How does a small protein grip a surface that is mostly greasy but edged with polar groups? The target here, a phosphopantetheine-binding protein from Dolichospermum circinale, offered a largely helical patch of valine, leucine and isoleucine, bordered by serine, asparagine and acidic residues. A partner would have to cover the hydrocarbon without stranding polar atoms away from water.

The target sequence: MNNRQEILEILGEAMEINSAELTEETVLESLGDAWDSVAILSVISIIDSHAQTSIPVNLIVESKTIKNLIDLVYKNDN

The starting design, a 74-residue minibinder: PSIDEMKTMLMLYIIRRFADSASSEEEYNMIMEVKSVVLSYPPSERTAEFLKLKEKFKDNYLVGVLIGILIFIN

Predicted structure:
């Protein structure tokens, strides 16, 4: 099972952002063009690969922060 | 399968994921219009048709994201 920091680093790689410059509080909109349809497709794939369940895409699309995305990976993870 | 066939399968998979997340019958129907472009047009014509739908559905954020993804895949 991946930890949250590992997921954060994978997300940074997908968006071509240095993970040292990302935190869970990072607002996705503040990333500008890095948070586009291509990034969203990549993030859907990442979440599909790491989550225990299939995550509704509206939750991914409606995410505001990196924390929101990481939380989705662990949705229904108790 | 050919590259075009693999892209079509990925598009249909993504469309299904978005349709499952539709919040209303109207939103579902918008997604089905998008699906009809994949099913009715060859790859060379799809981007133009997707751009028409992106403008038509510009007020729906979820559908706009879907169309942007499909243009990228195509």
């Amino acid at each position: 099972m991946n930890n949250r920091q590992e997921i954060l680093e994978i997300l940074g790689e997908a968006m071509e952002i240095n993970s040292a410059e990302l935190t869970e509080e990072t607002v996705l909109e503040s990333l500008g063009d890095a948070w586009d349809s291509v990034a969203i497709l990549s993030v859907i794939s990442i979440i599909d690969s790491h989550a225990q369940t299939s995550i509704p895409v509206n939750l991914i699309v409606e995410s505001k922060t990196i924390k929101n995305l990481i939380d989705l990976v662990y949705k229904n993870d108790n | 399968p050919s590259i075009d066939e693999m892209k079509t399968m990925l598009m249909l998979y993504i469309i299904r994921r978005f349709a499952d997340s539709a919040s209303s019958e109207e939103e579902y129907n918008m997604i089905m219009e998008v699906k009809s472009v994949v099913l009715s047009y060859p790859p060379s014509e799809r981007t133009a048709e997707f751009l028409k739908l992106k403008e038509k559905f510009k007020d729906n954020y979820l559908v706009g994201v879907l169309i942007g993804i499909l243009i990228f895949i195509n």

Structures and binding outcomes alike were computed, and none was measured. The binder faced the target with its first and fourth helices and a loop. Every mutation below was made in the binder, on the best design so far, which is called the current lead.

## Mutant 1: Ser21→Pro

Ser21, in the loop, hydrogen-bonded to the backbone of target Val57 and Asn58, and also touched and bonded to the Asn58 side chain. Scored against the starting design, Ser21→Pro was predicted to bind better, and it became the current lead.

Proline gave up those hydrogen bonds but still rested on Asn58, while the backbone of binder Val65 gained a bond to target Ser37. A stiffer loop may have repaid the loss.

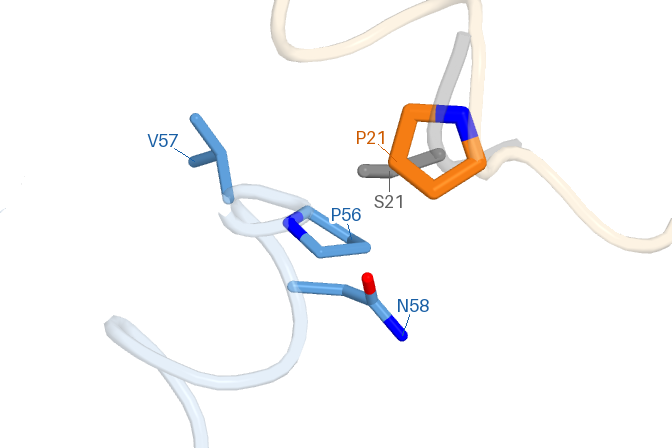
Ser21→Pro beside target Pro56, Val57 and Asn58, with the old side chain gray, the new one orange and target residues blue. Only one of the repeated predictions is pictured each time, with dashes for its possible hydrogen bonds; the description keeps to bonds found in a majority of the models.

## Mutant 2: Arg17→Asn and Ile69→Met

Arg17 formed a salt bridge with target Asp48, hydrogen-bonded to the Ile55 backbone and lay against Val57. Ile69 touched target Ser37 and Leu41. Carrying both mutations, the binder was expected to attach far less firmly.

No reliable complex emerged. Asparagine lacks arginine's charge and reach, a plausible cause, although the flexible methionine may have contributed.

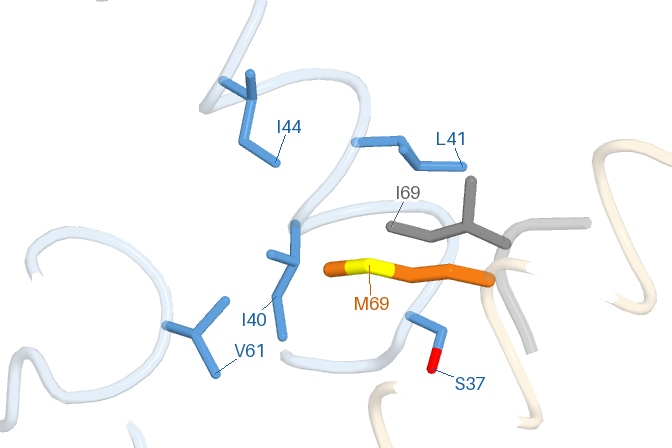
Ile69→Met with target Ser37, Ile40, Leu41, Ile44 and Val61.

## Mutant 3: Leu62→Lys and Phe72→Leu

Leu62 sat against target Asn58 and Val61, and Phe72 covered target Val38 and Leu41. Applied to the current lead, the pair heavily disfavored binding in the model.

Lys62 added contact with target Val57 and a hydrogen bond to Asn58, but Leu72 only grazed Val38. Elsewhere, binder Arg17 and Asp20 found new contacts, while Phe18, Pro21 and Val65 each lost some. Shrinking the ring at 72 or putting charge beside the valines could have unsettled the fit.

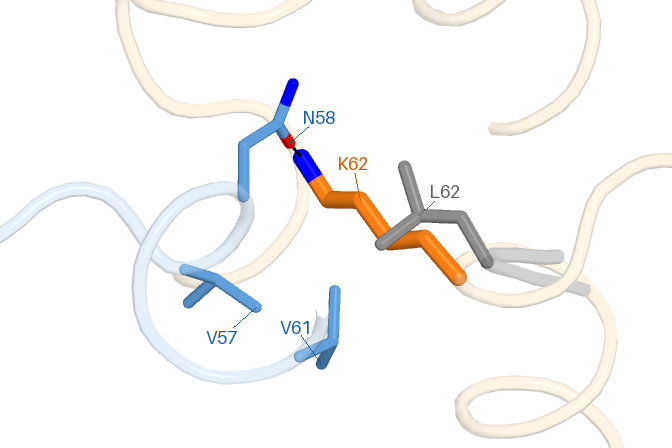
Leu62→Lys with target Val57, Asn58 and Val61.

## Mutant 4: Leu62→Ile and Ile69→Thr

These mutations altered Leu62, on target Asn58 and Val61, and Ile69, on target Ser37 and Leu41. The mutant seemed, by prediction, to bind much less strongly than the current lead.

Its position on the target was uncertain. Threonine would bring a shorter, polar side chain to Leu41, and isoleucine branches closer to the backbone than leucine; either might have spoiled the packing.

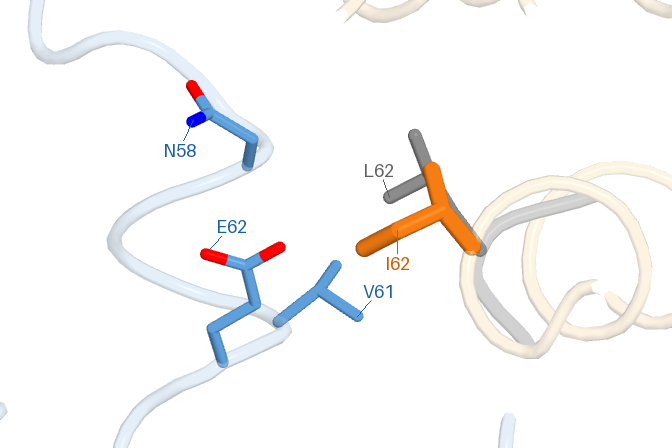
Leu62→Ile near target Asn58, Val61 and Glu62.

## Mutant 5: Ile14→Phe and Leu62→Met

In the current lead, Ile14 only brushed target Leu41, while Leu62 touched target Asn58 and Val61. When phenylalanine and methionine were introduced, predicted binding improved, and both were carried forward.

Phe14 lay against target Leu41 and Ile44, and Met62 extended its reach to Val57. Both probably buried more nonpolar surface, though their shares of the gain could not be separated.

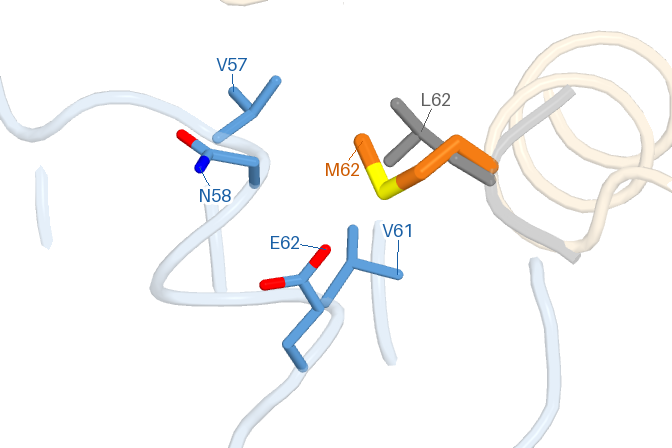
Leu62→Met with target Val57, Asn58, Val61 and Glu62.

## Mutant 6: Phe14→Lys

Phe14 now covered target Leu41 and Ile44. Once Phe14→Lys was made, the modelled interaction was severely undermined.

The mutant had no convincing docking position. Lysine probably failed here because these hydrocarbon neighbors offered nothing to replace the water around its charge.

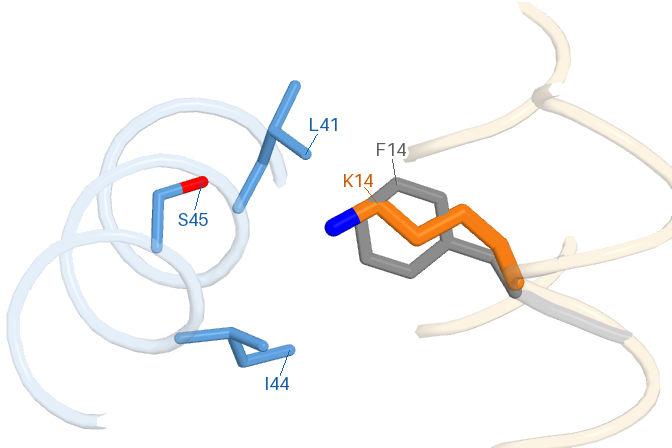
Phe14→Lys, laid onto the earlier design's pose, with target Leu41, Ile44 and Ser45.

## Mutant 7: Phe18→Asp and Tyr61→His

Phe18 touched target Ile44, Val57 and Val61, and binder Tyr61 also leaned on target Val61. Against the current lead, the double mutant's predicted binding was judged far worse.

No dependable arrangement was found. Both replacements were smaller and more polar, and burying aspartate among nonpolar side chains looked especially costly, though it was not tested alone.

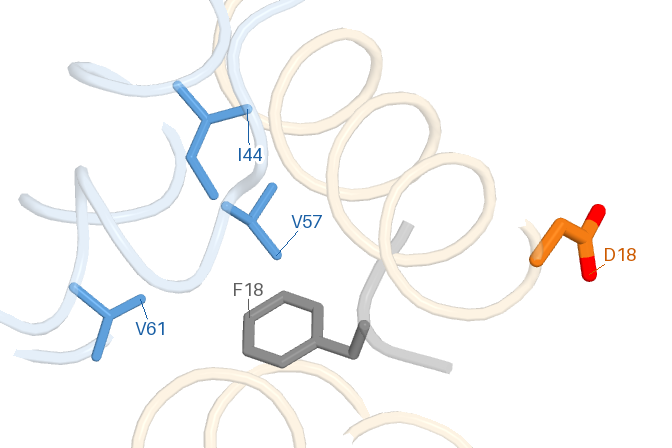
Phe18→Asp, laid onto the earlier design's pose, with target Ile44, Val57 and Val61.

## Mutant 8: Phe72→Tyr

Phe72 rested on target Val38 and Leu41. With Phe72→Tyr, the binder was expected to hold on about as firmly, so the current lead stayed.

Tyrosine kept the same contacts. The ring presumably did the work, with the hydroxyl neither helping nor interfering.

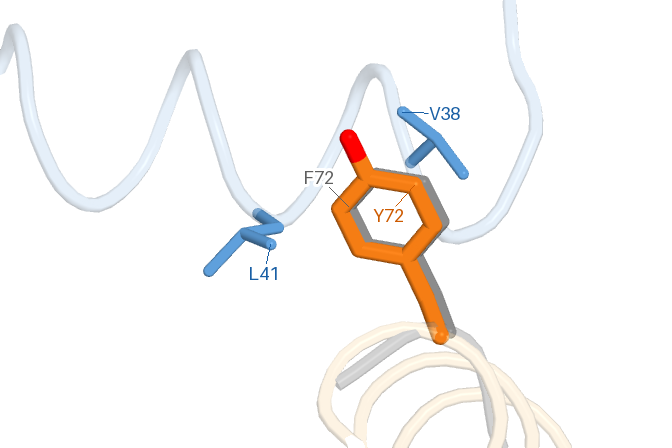
Phe72→Tyr against target Val38 and Leu41.

## Mutant 9: Met62→Tyr and Val65→Thr

Met62 spanned target Val57, Asn58 and Val61. Val65 touched target Ile40 and Val61, and its backbone bonded to Ser37. Together, the mutations were roughly neutral for computed binding and were not kept.

Tyr62 retained methionine's partners, whereas Thr65 held only Ile40. Either both changes were mild, or the larger ring offset what threonine lost.

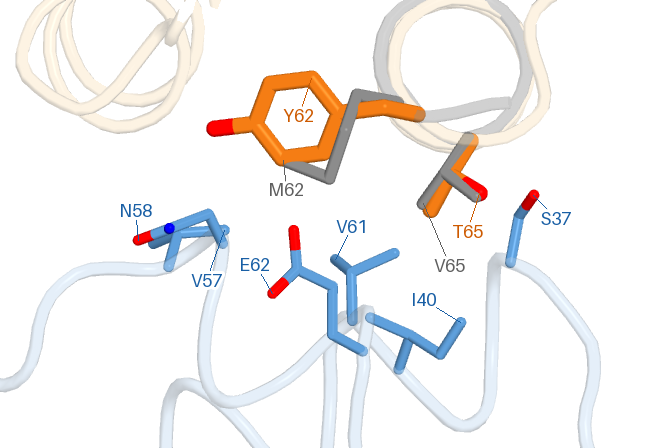
Met62→Tyr and Val65→Thr with target Ser37, Ile40, Val57, Asn58, Val61 and Glu62.

## Mutant 10: Tyr13→Asp and Gly64→Val

Tyr13 hydrogen-bonded to target Asp48, and Gly64 made only glancing contact with target Ser37. This mutant appeared in the predictions to bind more strongly, and it became the current lead.

The contacts did not explain the gain. Asp13 had no lasting partner on the target, Val64 still only skimmed Ser37, and binder Phe18 lost touch with target Ile44. Replacing glycine may have steadied the fourth helix, but neither mutation was isolated.

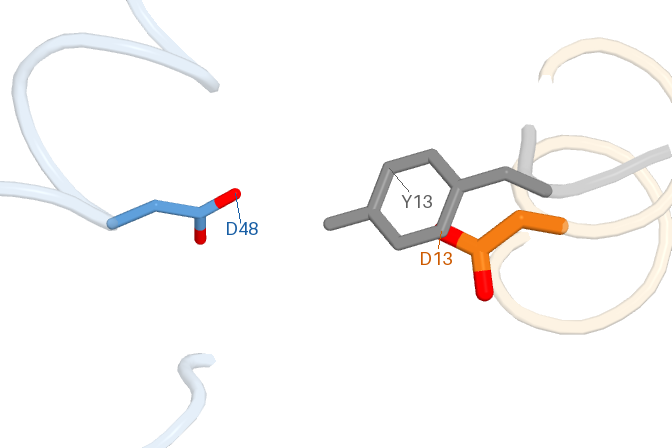
Tyr13→Asp near target Asp48.

## Mutant 11: Phe72→Tyr

Phe72 still covered target Val38 and Leu41. When Phe72→Tyr was introduced into the updated lead, predicted binding was essentially unchanged, and phenylalanine stayed.

Tyrosine again touched the same residues, suggesting that either ring suited this spot.

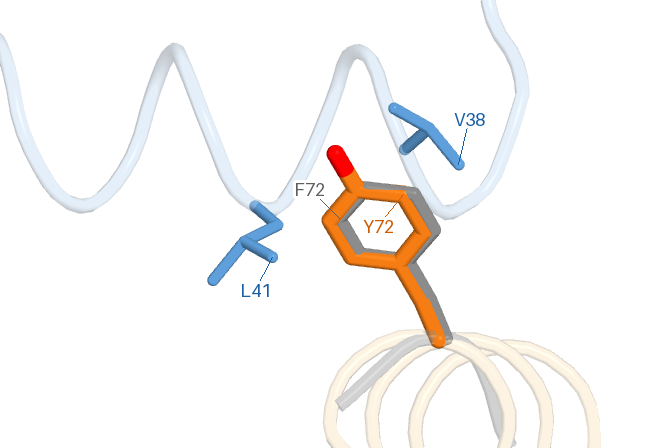
Phe72→Tyr beside target Val38 and Leu41.

## Mutant 12: Arg17→Gln and Phe18→Tyr

Arg17 engaged target Asp48, the Ile55 backbone and Val57, while Phe18 sat on target Val57 and Val61. With both mutations made, the computed interaction was badly undermined.

The binder could not be placed with confidence. Glutamine cannot form a salt bridge, and tyrosine may have pushed a hydroxyl into a nonpolar space.

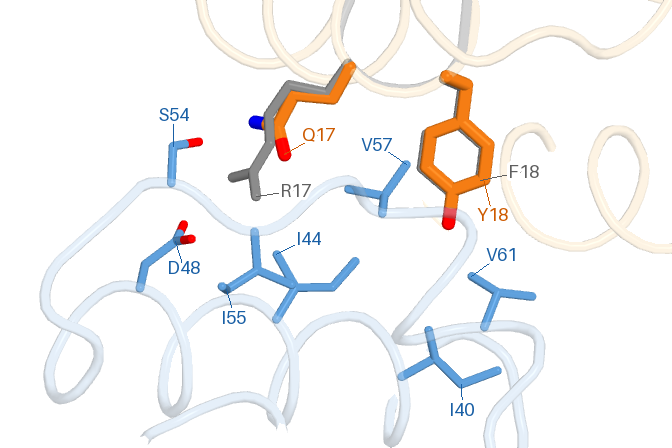
Arg17→Gln and Phe18→Tyr, laid onto the earlier design's pose, with target Ile40, Ile44, Asp48, Ser54, Ile55, Val57 and Val61.

## Mutant 13: Phe18→Tyr and Phe72→Met

Phe18 covered target Val57 and Val61, and Phe72 covered target Val38 and Leu41. Compared with the current lead, this mutant was predicted to bind far worse.

Again no trustworthy complex formed. Tyr18 had now appeared in two poor mutants, as had a non-aromatic residue at 72, so both remained suspects.

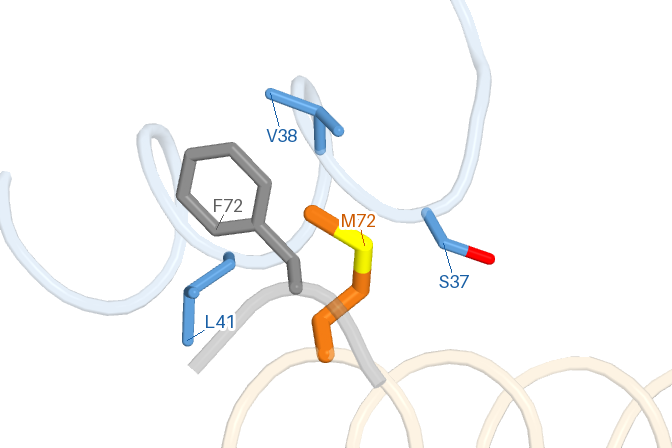
Phe72→Met with target Ser37, Val38 and Leu41.

## Mutant 14: Arg17→Val and Met62→Leu

Arg17 tied together target Asp48, Ile55 and Val57, and Met62 lay across target Val57, Asn58 and Val61. Carrying valine and leucine instead, the binder was expected to attach much more loosely.

Its binding geometry was unresolved. Leucine at 62 had been compatible with docking in earlier designs, which pointed, without proof, to the loss of arginine's charge and hydrogen bonding.

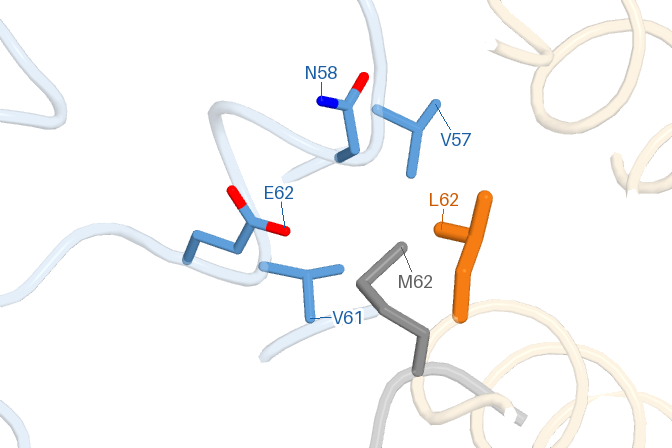
Met62→Leu with target Val57, Asn58, Val61 and Glu62.

## Mutant 15: Val65→Lys

Val65 nestled against target Ile40 and Val61. Applied to the current lead, Val65→Lys disfavored predicted binding.

Lysine kept those contacts and made a backbone hydrogen bond to target Ser37, and binder Met62 reached target Glu62. However, binder Arg17 lost its bond to the target's Ile55 backbone. The long, charged side chain may have shifted a fit that compact valine suited.

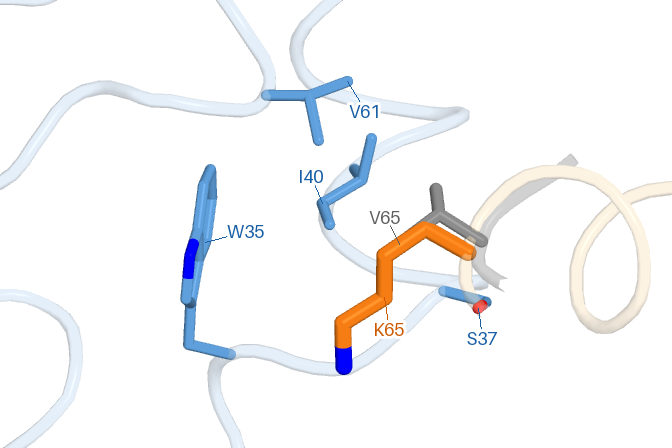
Val65→Lys with target Trp35, Ser37, Ile40 and Val61.

## Mutant 16: Phe18→Arg

Phe18 lay on target Val57 and Val61. In the model, the Phe18→Arg mutant seemed to bind far less strongly than the current lead.

No credible pose remained. Aspartate and tyrosine had also fared badly here, albeit alongside other mutations, so this site probably needed a wholly nonpolar side chain.

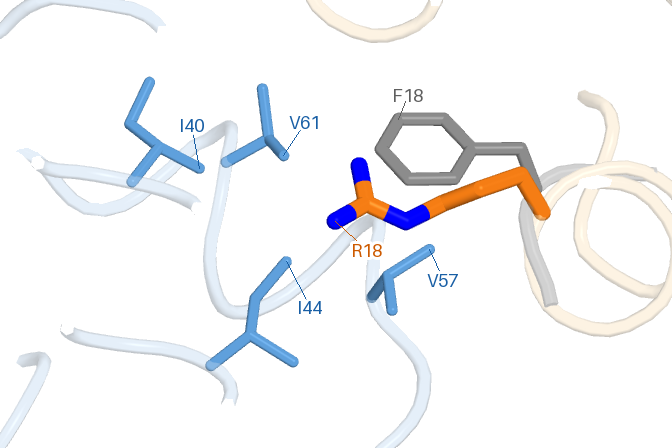
Phe18→Arg, laid onto the earlier design's pose, with target Ile40, Ile44, Val57 and Val61.

## What this target wants

The best design was mutant 10, which carried Tyr13→Asp, Ile14→Phe, Ser21→Pro, Leu62→Met and Gly64→Val. It had a confidently modelled interface and was predicted to bind far better than the starting design.

Its sequence: PSIDEMKTMLMLDFIRRFADPASSEEEYNMIMEVKSVVLSYPPSERTAEFLKLKEKFKDNYMVVVLIGILIFIN

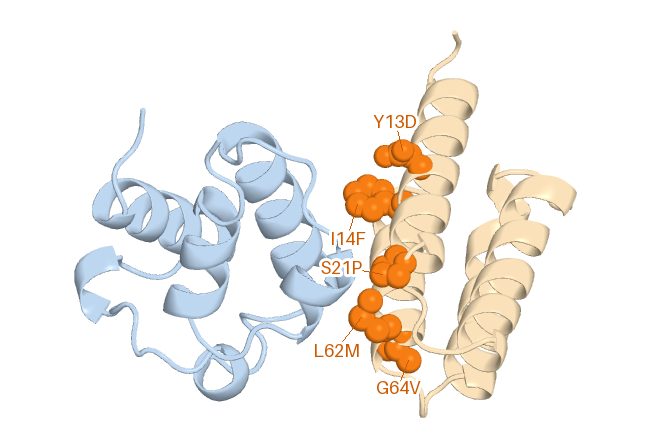
The final complex, with the target pale blue, the binder pale orange and side chains that differ from the start as orange spheres.

The predictions favored broad nonpolar coverage. On the binder's first helix, that meant Phe14 on target Leu41 and Ile44, and Phe18 on target Val57 and Val61. Beside them, binder Arg17 supplied a long, positive side chain for target Asp48 and the Ile55 backbone; every mutant lacking it fared far worse, though each carried a second mutation. In the loop, proline was preferred to serine against target Asn58.

On the fourth helix, the models favored a sizeable uncharged residue such as methionine at 62, compact valine at 65, and phenylalanine or tyrosine at 72 over target Val38 and Leu41. Binder Tyr61 on target Val61 and binder Ile69 on target Ser37 and Leu41 completed the surface, and seemed best left alone on the evidence of paired mutations.

The clearest thing to avoid was positive charge on the greasy patch, at binder positions 14, 18 and 65. Other polar groups at 18 and loss of the ring at 72 also looked risky. Hydrogen bonds at the rim were more negotiable, since those of binder Ser21 and Tyr13 both disappeared in mutants predicted to bind better.